# Recognition of the TMPRSS11A SEA domain by an antibody

An arginine stands on a strand of the SEA domain of human transmembrane protease serine 11A (TMPRSS11A), where it pairs with a glutamate of the starting antibody Fv. The site around it offers a largely hydrophobic patch to the heavy chain and an acidic edge to the light chain. All structures and binding effects described here are computed, not measured in a laboratory.

Target sequence: KKEYYHGSFKILDPQINNNFGQSNTYQLKDLRETTENLVDEIFIDSAWKKNYIKNQVVRLTPEEDGVKVDVIMVFQFPSTEQRAVREKKIQSILNQKIRNLRALPINASSVQVNAMSS

Starting antibody: VH: QVQLVQSGAEVKKPGASVKVSCKASGYTFSIRIIHWVRQAPGQGLEWVGWIHRDLGPAFYAQKFRGRVTMTRDTSISTAYMELSRLRSDDTAVYYCAREPYGPYAGALDYWGRGTLVTVSS VL: QAVLTQPPSVSGAPGQRVTISCTGSSSNIGAGTFVHWYQQLPGTAPKLLIYGNNNRPSGVPDRFSGSKSGTSASLAITGLQAEDEADYYCQSYDTSSSVFVFGGGTQLTVL

Modelled complex:
Amino acid sequence: KKEYYHGSFKILDPQINNNFGQSNTYQLKDLRETTENLVDEIFIDSAWKKNYIKNQVVRLTPEEDGVKVDVIMVFQFPSTEQRAVREKKIQSILNQKIRNLRALPINASSVQVNAMSS
Amino acid sequence: QVQLVQSGAEVKKPGASVKVSCKASGYTFSIRIIHWVRQAPGQGLEWVGWIHRDLGPAFYAQKFRGRVTMTRDTSISTAYMELSRLRSDDTAVYYCAREPYGPYAGALDYWGRGTLVTVSS
Amino acid sequence: QAVLTQPPSVSGAPGQRVTISCTGSSSNIGAGTFVHWYQQLPGTAPKLLIYGNNNRPSGVPDRFSGSKSGTSASLAITGLQAEDEADYYCQSYDTSSSVFVFGGGTQLTVL
């Protein structure tokens, strides 16, 4: 059964603000794809590899010192039991893996995960 | 040219449900997120939630979780918001609004005209 | 009530300058989120007036301007005209909950 989780975090990039009033669709597209690939790698390289299906970055919201990312992560489990436990484990995996990343300067304290299905 | 066309006004009794539609026209399928915002008579704007164009369930404001369901039918470019277990304080105009991709992200650049939902006994 | 605080009303004479404040907190405007403004004419839906603190969409006159400092934002209207009589809302989002937040609205009256 598919379970959906909303994740959010902030990528620190002070220069993104300087381009906000200009068309920066290509820069945002590259950032989206890079972020999606990174989140894929985080879960493919985890104990939940077999349960992980995909992610999609659904929002990139410019802020004064960076970009707020909203991502939907999709997993498959045999049971829908204990989504709250899975929510916390997903957040723990993200927090741990994001701290060691070089590809994107993510504010590790900004990571939040919430289950989306009712 | 871009339009969000909403369904007509509804009158409901407490305990009932209402489903409001929002049809997008005048553009190709480039809308990524539709938001729902309500406004009680004489009151301000209150955010209800958003739904992404294709992927999965919607994201709801805490106040509405458990009572609201947002869905989308991409084949007819239409988003829906259903609110259940209606109360008199749910009387409001319900707007759909578009959040664009790019430099306008975080804003709502096009709004429907609104759908008045009246809940009275 | 409203997460962002606006004065309930402001007024001015034609030709004058008015400002409308929008005060948030450290979890929204103070955290560096951008502020957007909407104009709602009587009996109509809101219309985007200012986005990203100080940018005007096409078709919005340059007598409308926005600014932001600290936890607060401001909408300025110069050369006030009768058609500016409307309700004005600020909006941002809360970084701690990722929800959209609105101001309570300001009713502008033109004398």
């Amino acid at each position: 059964k598919k379970e959906y989780y909303h994740g959010s975090f902030k990528i620190l990039d002070p220069q993104i603000n300087n381009n906000f009033g200009q068309s920066n669709t290509y820069q945002l597209k590259d950032l989206r794809e890079t972020t999606e690939n990174l989140v894929d790698e985080i879960f493919i390289d985890s104990a939940w590899k077999k349960n992980y299906i995909k992610n999609q970055v659904v929002r990139l919201t410019p802020e004064e010192d960076g970009v707020k990312v909203d991502v939907i992560m999709v997993f498959q489990f045999p049971s829908t039991e204990q989504r709250a436990v899975r929510e916390k484990k997903i957040q723990s995996i993200l927090n741990q893996k994001i701290r060691n990343l070089r590809a994107l300067p993510i504010n590790a304290s900004s990571v939040q995960v919430n289950a989306m299905s009712s | 040219q871009v339009q969000l066309v909403q369904s007509g006004a509804e009158v409901k009794k407490p305990g009932a449900s209402v489903k409001v539609s929002c049809k997008a026209s005048g553009y190709t399928f480039s809308i990524r997120i539709i938001h729902w915002v309500r406004q009680a008579p004489g009151q301000g704007l209150e955010w209800v939630g958003w739904i992404h164009r294709d992927l999965g369930p919607a994201f709801y404001a805490q106040k509405f979780r458990g009572r609201v369901t947002m869905t989308r039918d991409t084949s007819i470019s239409t988003a829906y918001m259903e609110l259940s277990r209606l109360r008199s304080d749910d009387t409001a105009v319900y707007y759909c609004a578009r959040e664009p991709y790019g430099p306008y992200a975080g804003a709502l650049d096009y709004w429907g005209r609104g759908t008045l939902v009246t809940v009275s006994s | 009530q409203a997460v962002l605080t606006q004065p309930p009303s402001v007024s001015g004479a034609p030709g004058q300058r008015v400002t409308i404040s929008c005060t948030g907190s450290s979890s929204n405007i103070g955290a560096g989120t951008f502020v957007h403004w909407y104009q709602q004419l009587p009996g109509t839906a809101p219309k985007l007036l200012i986005y990203g603190n100080n940018n005007r969409p096409s078709g919005v006159p340059d007598r409308f301007s926005g600014s932001k400092s600290g936890t607060s934002a401001s909408l300025a209207i110069t050369g006030l005209q009768a058609e500016d009589e409307a309700d004005y809302y600020c909006q941002s989002y809360d970084t701690s909950s990722s929800v959209f937040v609105f101001g309570g609205g300001t009713q502008l009256t033109v004398l």

Residues are numbered sequentially along each chain, without an antibody numbering scheme. Each variant is made from, and compared with, the best design so far, called the baseline.

## The central strand and its acidic edge

Heavy-chain A105P replaces a CDR-H3 alanine that grazes target L60, T61 and P62. The mutation is computed to be strongly unfavorable and is dropped. No reliable pose emerges, so there are no new contacts to interpret. Proline may force a backbone shape that this loop cannot accommodate.

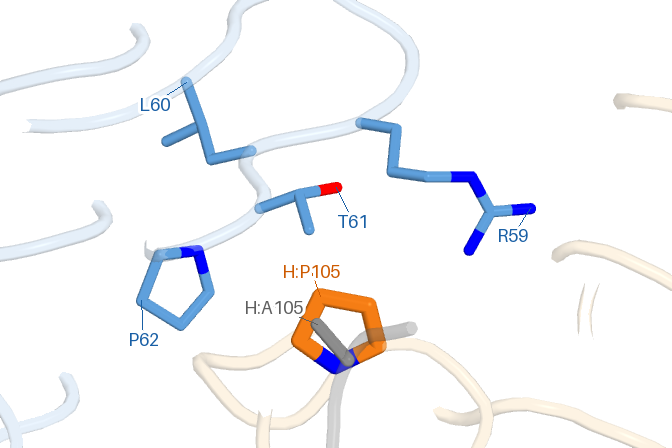
Heavy-chain A105P beside target R59, L60, T61 and P62, with the old side chain gray, the new one orange and target residues blue. The close-ups each come from a single predicted structure, whose polar contacts are dashed; a bond that most other predictions lack is treated as absent in the text.

Light-chain N55M and T95H come together. N55 has no lasting target contact, while T95, in CDR-L3, hydrogen-bonds through its backbone to target K68. The pair is predicted to strengthen binding slightly and becomes the baseline. H95 hydrogen-bonds to target E63, whereas M55 finds no steady partner. The histidine, a suitable donor for a carboxylate, is the likelier contributor, although this variant does not isolate it.

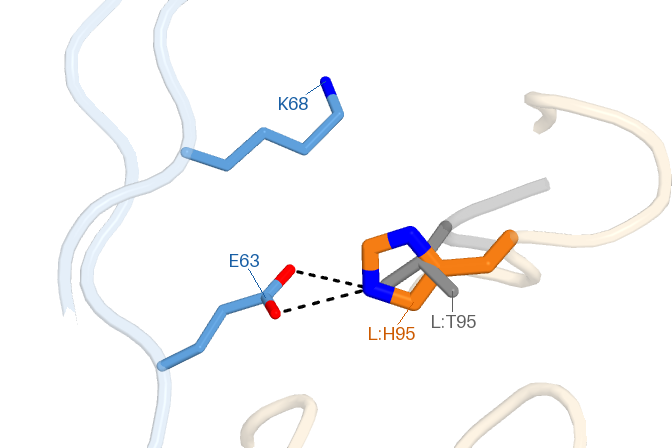
Light-chain T95H with target E63 and K68.

## The hydrophobic patch and neighboring strands

Heavy-chain P57V is combined with the light-chain reversions M55N and H95T. The CDR-H2 proline rests against target Y4, M116, S117 and S118, the methionine has no steady partner, and the histidine bonds to target E63. This variant is predicted to weaken binding and is set aside. The pose shifts: V57 meets target Y4, I72 and M116, T95 only brushes the target, and light-chain G32 loses its backbone bond to target E64. Either chain could account for the loss.

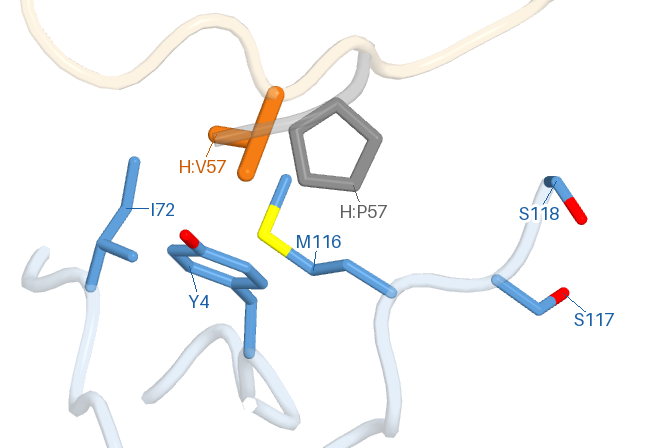
Heavy-chain P57V with target Y4, I72 and M116 to S118.

Heavy-chain P57A alone replaces the same proline beside target Y4 and M116 to S118. It is computed to be favorable and joins the baseline. Alanine keeps target Y4 and M116 and adds I72. Heavy-chain W50 now reaches target I72 and M116, and heavy-chain H52 also reaches I72. The smaller, less constrained residue probably lets CDR-H2 settle more closely onto the patch.

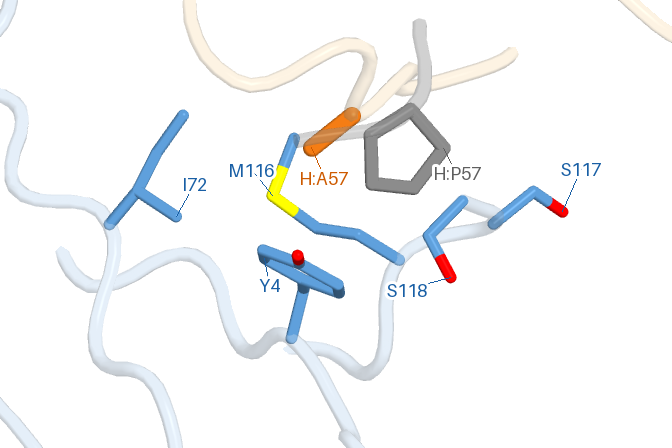
Heavy-chain P57A with target Y4, I72 and M116 to S118.

Light-chain S98H enlarges a CDR-L3 serine in faint contact with target S8, Q112 and N114. The prediction is weaker binding, so serine stays. Histidine lies against target H6 and Q112 and hydrogen-bonds to S8 and Q112. These added contacts do not explain the result, though burying polar groups can cost more than new bonds return.

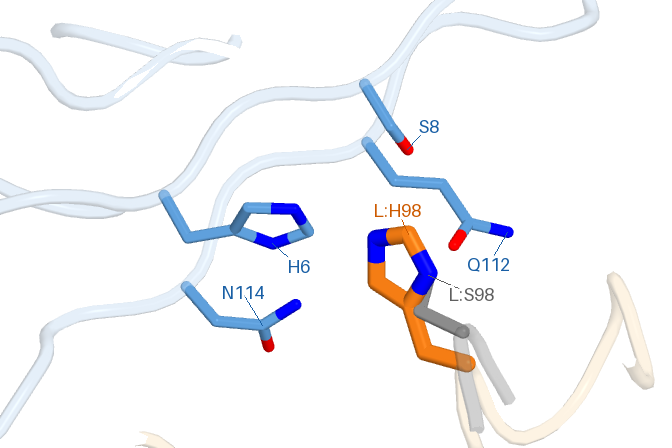
Light-chain S98H among target H6, S8, Q112 and N114.

Heavy-chain A57V adds bulk where alanine meets target Y4, I72 and M116. It is computed to be unfavorable, and the baseline stands. Valine touches the same residues, but heavy-chain W50 loses target H6, I72 and M116. The branched side chain appears to keep its own place at the tryptophan's expense.

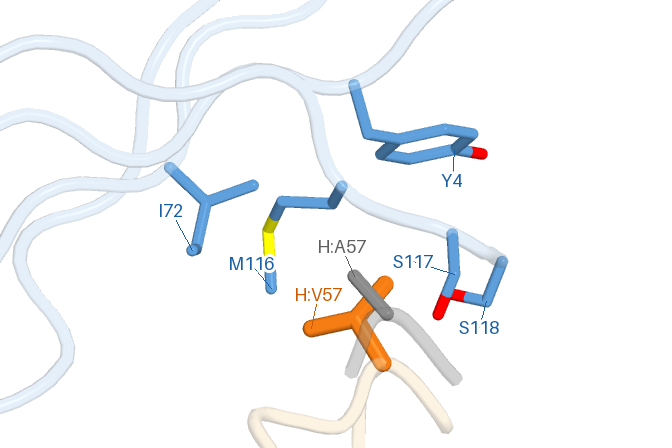
Heavy-chain A57V facing target Y4, I72 and M116 to S118.

Heavy-chain H52D, A105T and G106S alter CDR-H2 and CDR-H3 at once. H52 lies against target V58 and I72, A105 skims target L60 and T61, and G106 skims T61. Together they are predicted to strengthen binding, and all three are carried forward. D52 retains target I72, T105 reaches target F20, and S106 hydrogen-bonds to target T61. Heavy-chain R32 also gains a hydrogen bond to target Q56. Slightly larger CDR-H3 side chains may fill spare room, but no single mutation can take the credit.

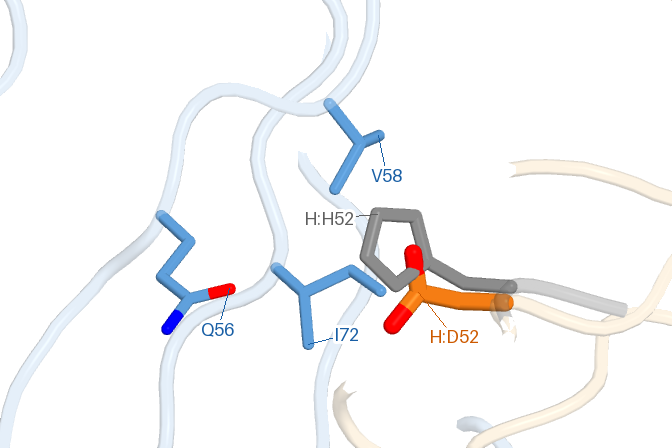
Heavy-chain H52D with target Q56, V58 and I72.

## The light chain along the acidic edge

Light-chain H95T removes a histidine that hydrogen-bonds to target E63, leans on target K68 and bonds through its backbone to target Q112. This reversion is computed to be unfavorable, so H95 remains. Threonine still bonds to E63 and touches K68, but its backbone bond moves to K68, and light-chain A31 loses a backbone bond to target K10. Histidine's advantage may therefore lie in how it seats the light-chain loops, beyond the E63 bond itself.

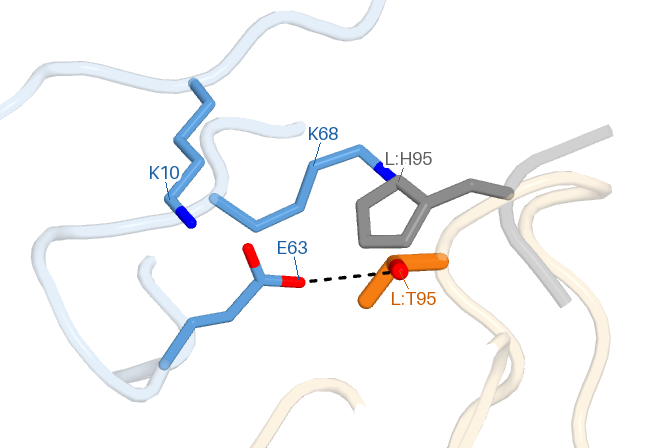
Light-chain H95T with target K10, E63 and K68.

Light-chain G32K places a positive side chain on a CDR-L1 glycine whose backbone bonds to that of target E64. Predicted binding is essentially unchanged, and the baseline keeps glycine. Lysine preserves the backbone bond and lies along target E64 and D65 without forming a salt bridge. Merely bringing opposite charges near each other seems to earn little here.

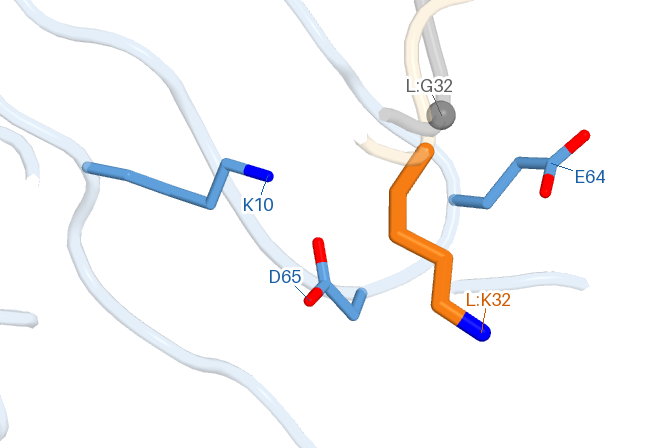
Light-chain G32K near target K10, E64 and D65.

## The heavy-chain loops and their margins

Heavy-chain R32S and D52Y trade a large side chain for a small one and the reverse. The CDR-H1 arginine hydrogen-bonds to target Q56 and covers V58, while the aspartate touches target I72. The pair is predicted to weaken binding greatly and is discarded. S32 has no steady contact, and Y52 takes over Q56 and V58, but heavy-chain W50 loses target H6 and I72. Loss of the arginine, crowding by the tyrosine, or both may be responsible.

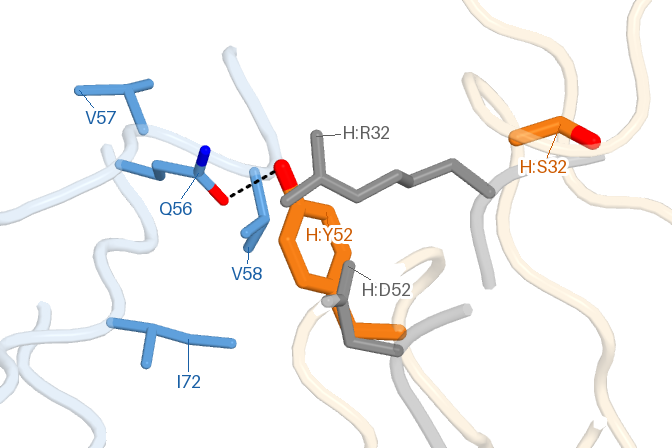
Heavy-chain D52Y and R32S with target Q56, V57, V58 and I72.

Heavy-chain A57V recurs on the current baseline, where alanine still contacts target Y4, I72 and M116. The computed effect is again unfavorable, and alanine stays. Valine keeps those partners, while heavy-chain W50 loses target H6 and heavy-chain F59 loses target N114. The same outcome in two backgrounds suggests that extra bulk here disturbs the neighbors.

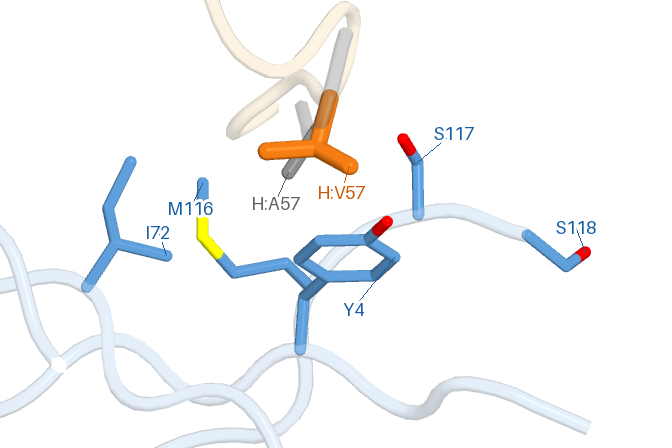
Heavy-chain A57V beside target Y4, I72 and M116 to S118.

Heavy-chain Y104H exchanges a CDR-H3 ring that only brushes target L60 and P62. It is computed to be neutral and is not adopted. Histidine makes the same glancing contacts, which suggests that neither ring contributes much.

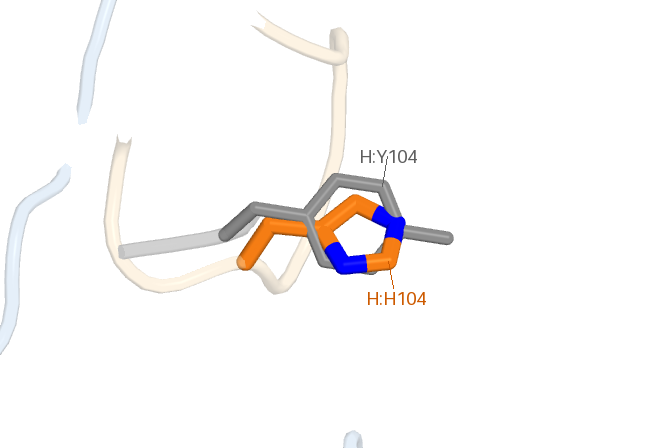
Heavy-chain Y104H, with no target residue near enough to be drawn.

Heavy-chain F59W accompanies light-chain H95T. The phenylalanine rests on target N114, and the histidine engages target E63, K68 and Q112. The combination is predicted to weaken binding and is left behind. W59 spreads across target H6, N114 and M116 as heavy-chain W50 loses H6, and T95 holds only target K68. Since H95T is unfavorable alone, the effect of the larger ring remains unresolved.

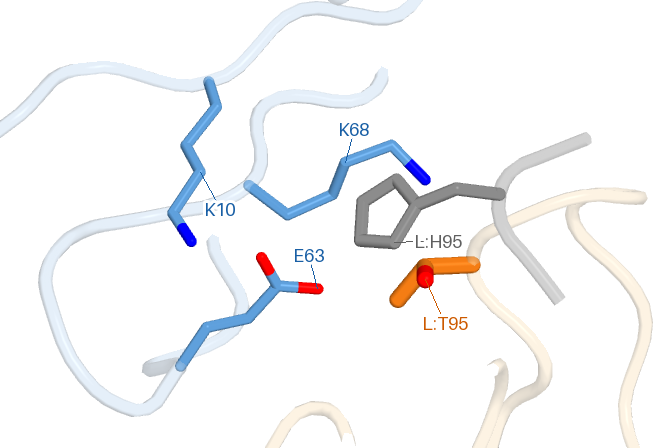
Light-chain H95T beside target K10, E63 and K68.

Heavy-chain Y104S removes the ring that skims target L60 and P62. Computed binding hardly changes, and the baseline is retained. Serine lightly touches target L60, T61 and P62. With tyrosine, histidine and serine faring alike, this side chain appears peripheral to recognition.

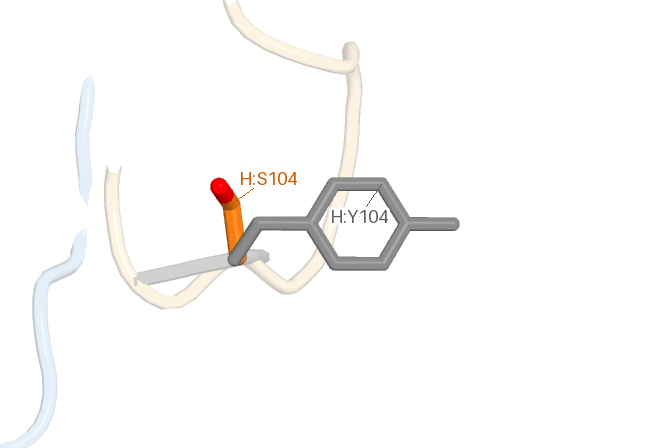
Heavy-chain Y104S, with no target residue close enough to show.

## Across the footprint of both chains

Light-chain T33K and Y93T change a CDR-L1 threonine that grazes target E63 and a CDR-L3 tyrosine that lies against target K68. The variant is computed to be highly unfavorable and is dropped. In a shifted pose, K33 sits near the like charge of target K68, and T93 has no stable partner. Repulsion and lost aromatic packing are both plausible causes.

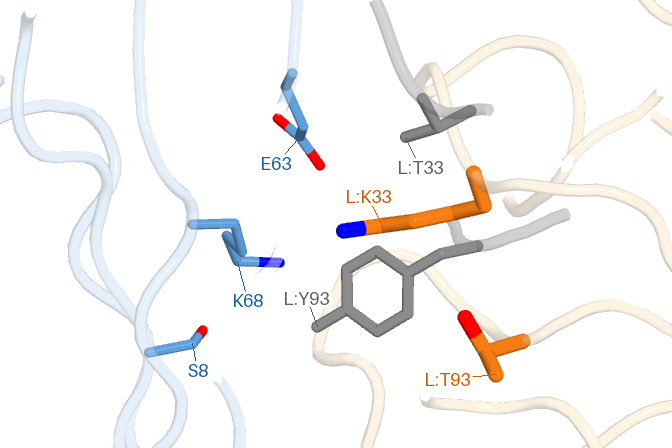
Light-chain Y93T and T33K with target S8, E63 and K68.

Heavy-chain A57P restores the starting proline where alanine touches target Y4, I72 and M116. Much weaker binding is predicted, so alanine is kept. Proline holds Y4 and M116 but misses I72, and the pose moves, separating heavy-chain R32 from its bond to target Q56 and heavy-chain W50 from target H6. The rigid ring probably prevents the close seating that alanine allows.

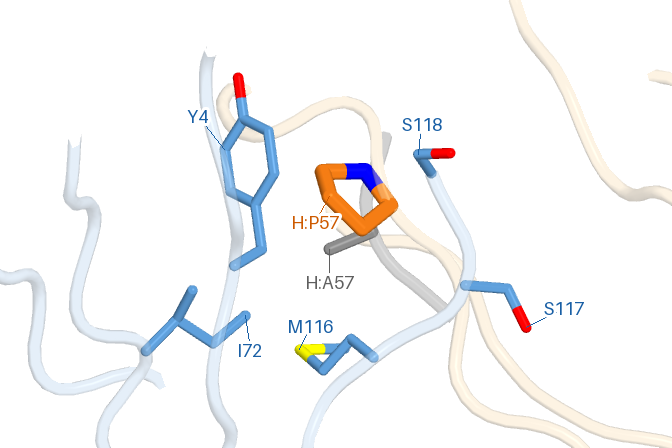
Heavy-chain A57P with target Y4, I72 and M116 to S118.

Heavy-chain R32N and F59S are joined by light-chain S96I. The arginine engages target Q56 and V58, the phenylalanine meets target N114, and the serine just reaches target Q112. This set is predicted to weaken binding sharply and is not kept. N32 loses steady contact, S59 only grazes target M116, and I96 remains marginal at Q112. The shortened heavy-chain side chains are the likelier causes, though their effects cannot be separated.

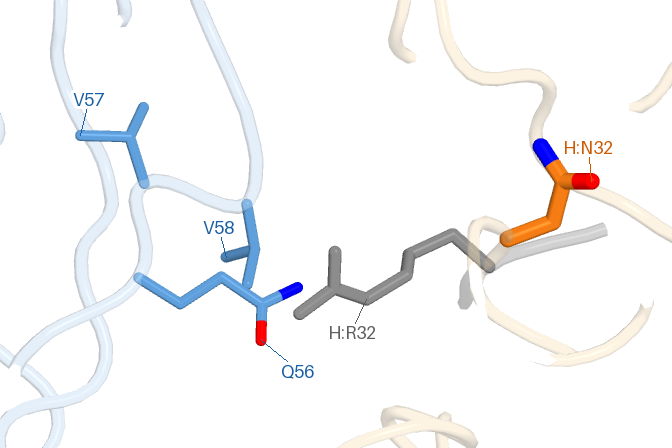
Heavy-chain R32N with target Q56, V57 and V58.

Heavy-chain W50I and A58L both fall in CDR-H2. The tryptophan spans target H6, I72 and M116, and the alanine pairs backbone to backbone with target S117. The computed result is strongly unfavorable, leaving the baseline in place. The pose shifts, with I50 merely brushing target R59 and L58 lacking a steady partner. Isoleucine probably cannot replace the broad indole surface, but the lost backbone bond may matter too.

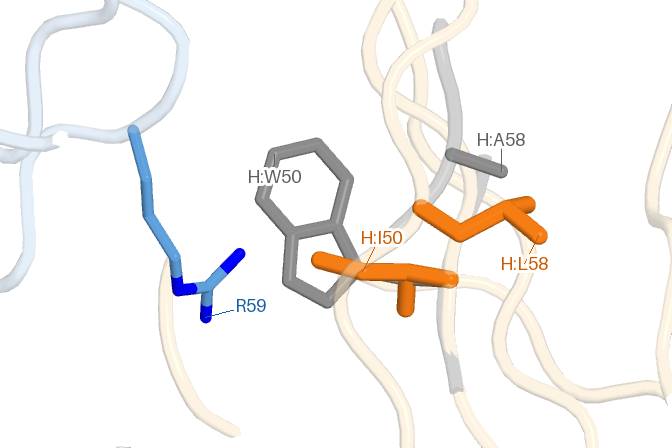
Heavy-chain W50I and A58L near target R59, with the old binder laid onto the new pose.

Heavy-chain A57P and S106G and light-chain H95T all restore starting residues. A57 contacts target Y4, I72 and M116, S106 bonds to target T61, and H95 engages target E63, K68 and Q112. The reversions are predicted to weaken binding greatly and are discarded. In the altered pose, P57 misses I72, G106 loses the T61 bond, and T95 keeps E63 and K68 but not Q112. This agrees with the separate A57P and H95T results, while the share due to S106G is unknown.

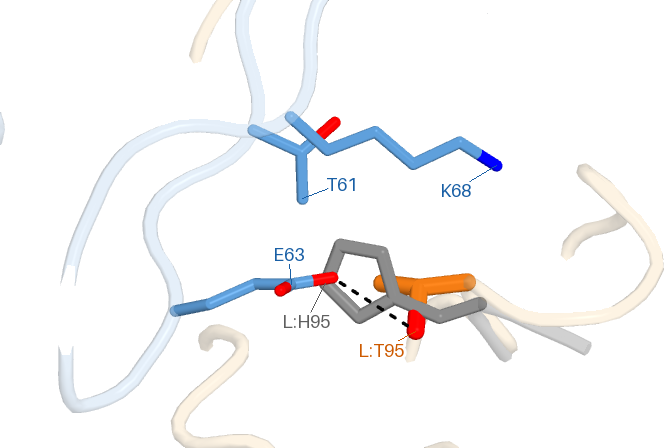
Light-chain H95T with target T61, E63 and K68, with the old binder laid onto the new pose.

## The interface as a whole

The best design carries heavy-chain H52D, P57A, A105T and G106S with light-chain N55M and T95H. It is predicted to bind far more strongly than the starting antibody, and its interface is modelled with confidence.

Final antibody: VH: QVQLVQSGAEVKKPGASVKVSCKASGYTFSIRIIHWVRQAPGQGLEWVGWIDRDLGAAFYAQKFRGRVTMTRDTSISTAYMELSRLRSDDTAVYYCAREPYGPYTSALDYWGRGTLVTVSS VL: QAVLTQPPSVSGAPGQRVTISCTGSSSNIGAGTFVHWYQQLPGTAPKLLIYGNNMRPSGVPDRFSGSKSGTSASLAITGLQAEDEADYYCQSYDHSSSVFVFGGGTQLTVL

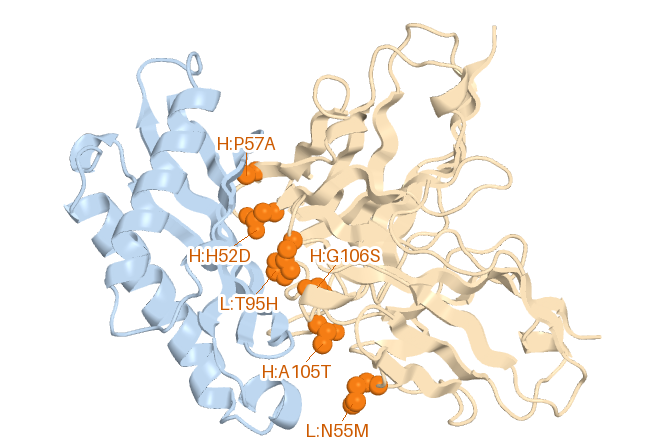
The whole final complex, with the target pale blue, the antibody pale orange and side chains that differ from the start as orange spheres.

On the target's patch of Y4, H6, I72 and M116, the predictions favor a small residue working beside a broad aromatic one: heavy-chain A57 with W50. At the acidic edge they favor histidine over threonine at light-chain 95, facing target E63, K68 and Q112. The preferences for A57 and H95 are the best supported, because single mutations isolate them.

Other preferences, including W50, rest on combined mutations. These favor a long heavy-chain R32 over target Q56 and V58, compact heavy-chain D52 by target I72, small hydroxyl-bearing heavy-chain T105 and S106 by target F20 and T61, and aromatic heavy-chain F59 and light-chain Y93 against target N114 and K68, respectively. The final model also retains salt bridges from heavy-chain E99 to the target's central arginine, R59, and from light-chain K68 to target E64, though neither antibody residue is mutated.

The predictions disfavor proline at heavy-chain 57 or 105, valine at heavy-chain 57, histidine at light-chain 98 and, less certainly, a positive charge beside target K68. Heavy-chain 104 and light-chain 32 tolerate the substitutions tried without benefit. Overall, they favor side chains that let neighboring residues sit closely on the target over those that only add contacts of their own.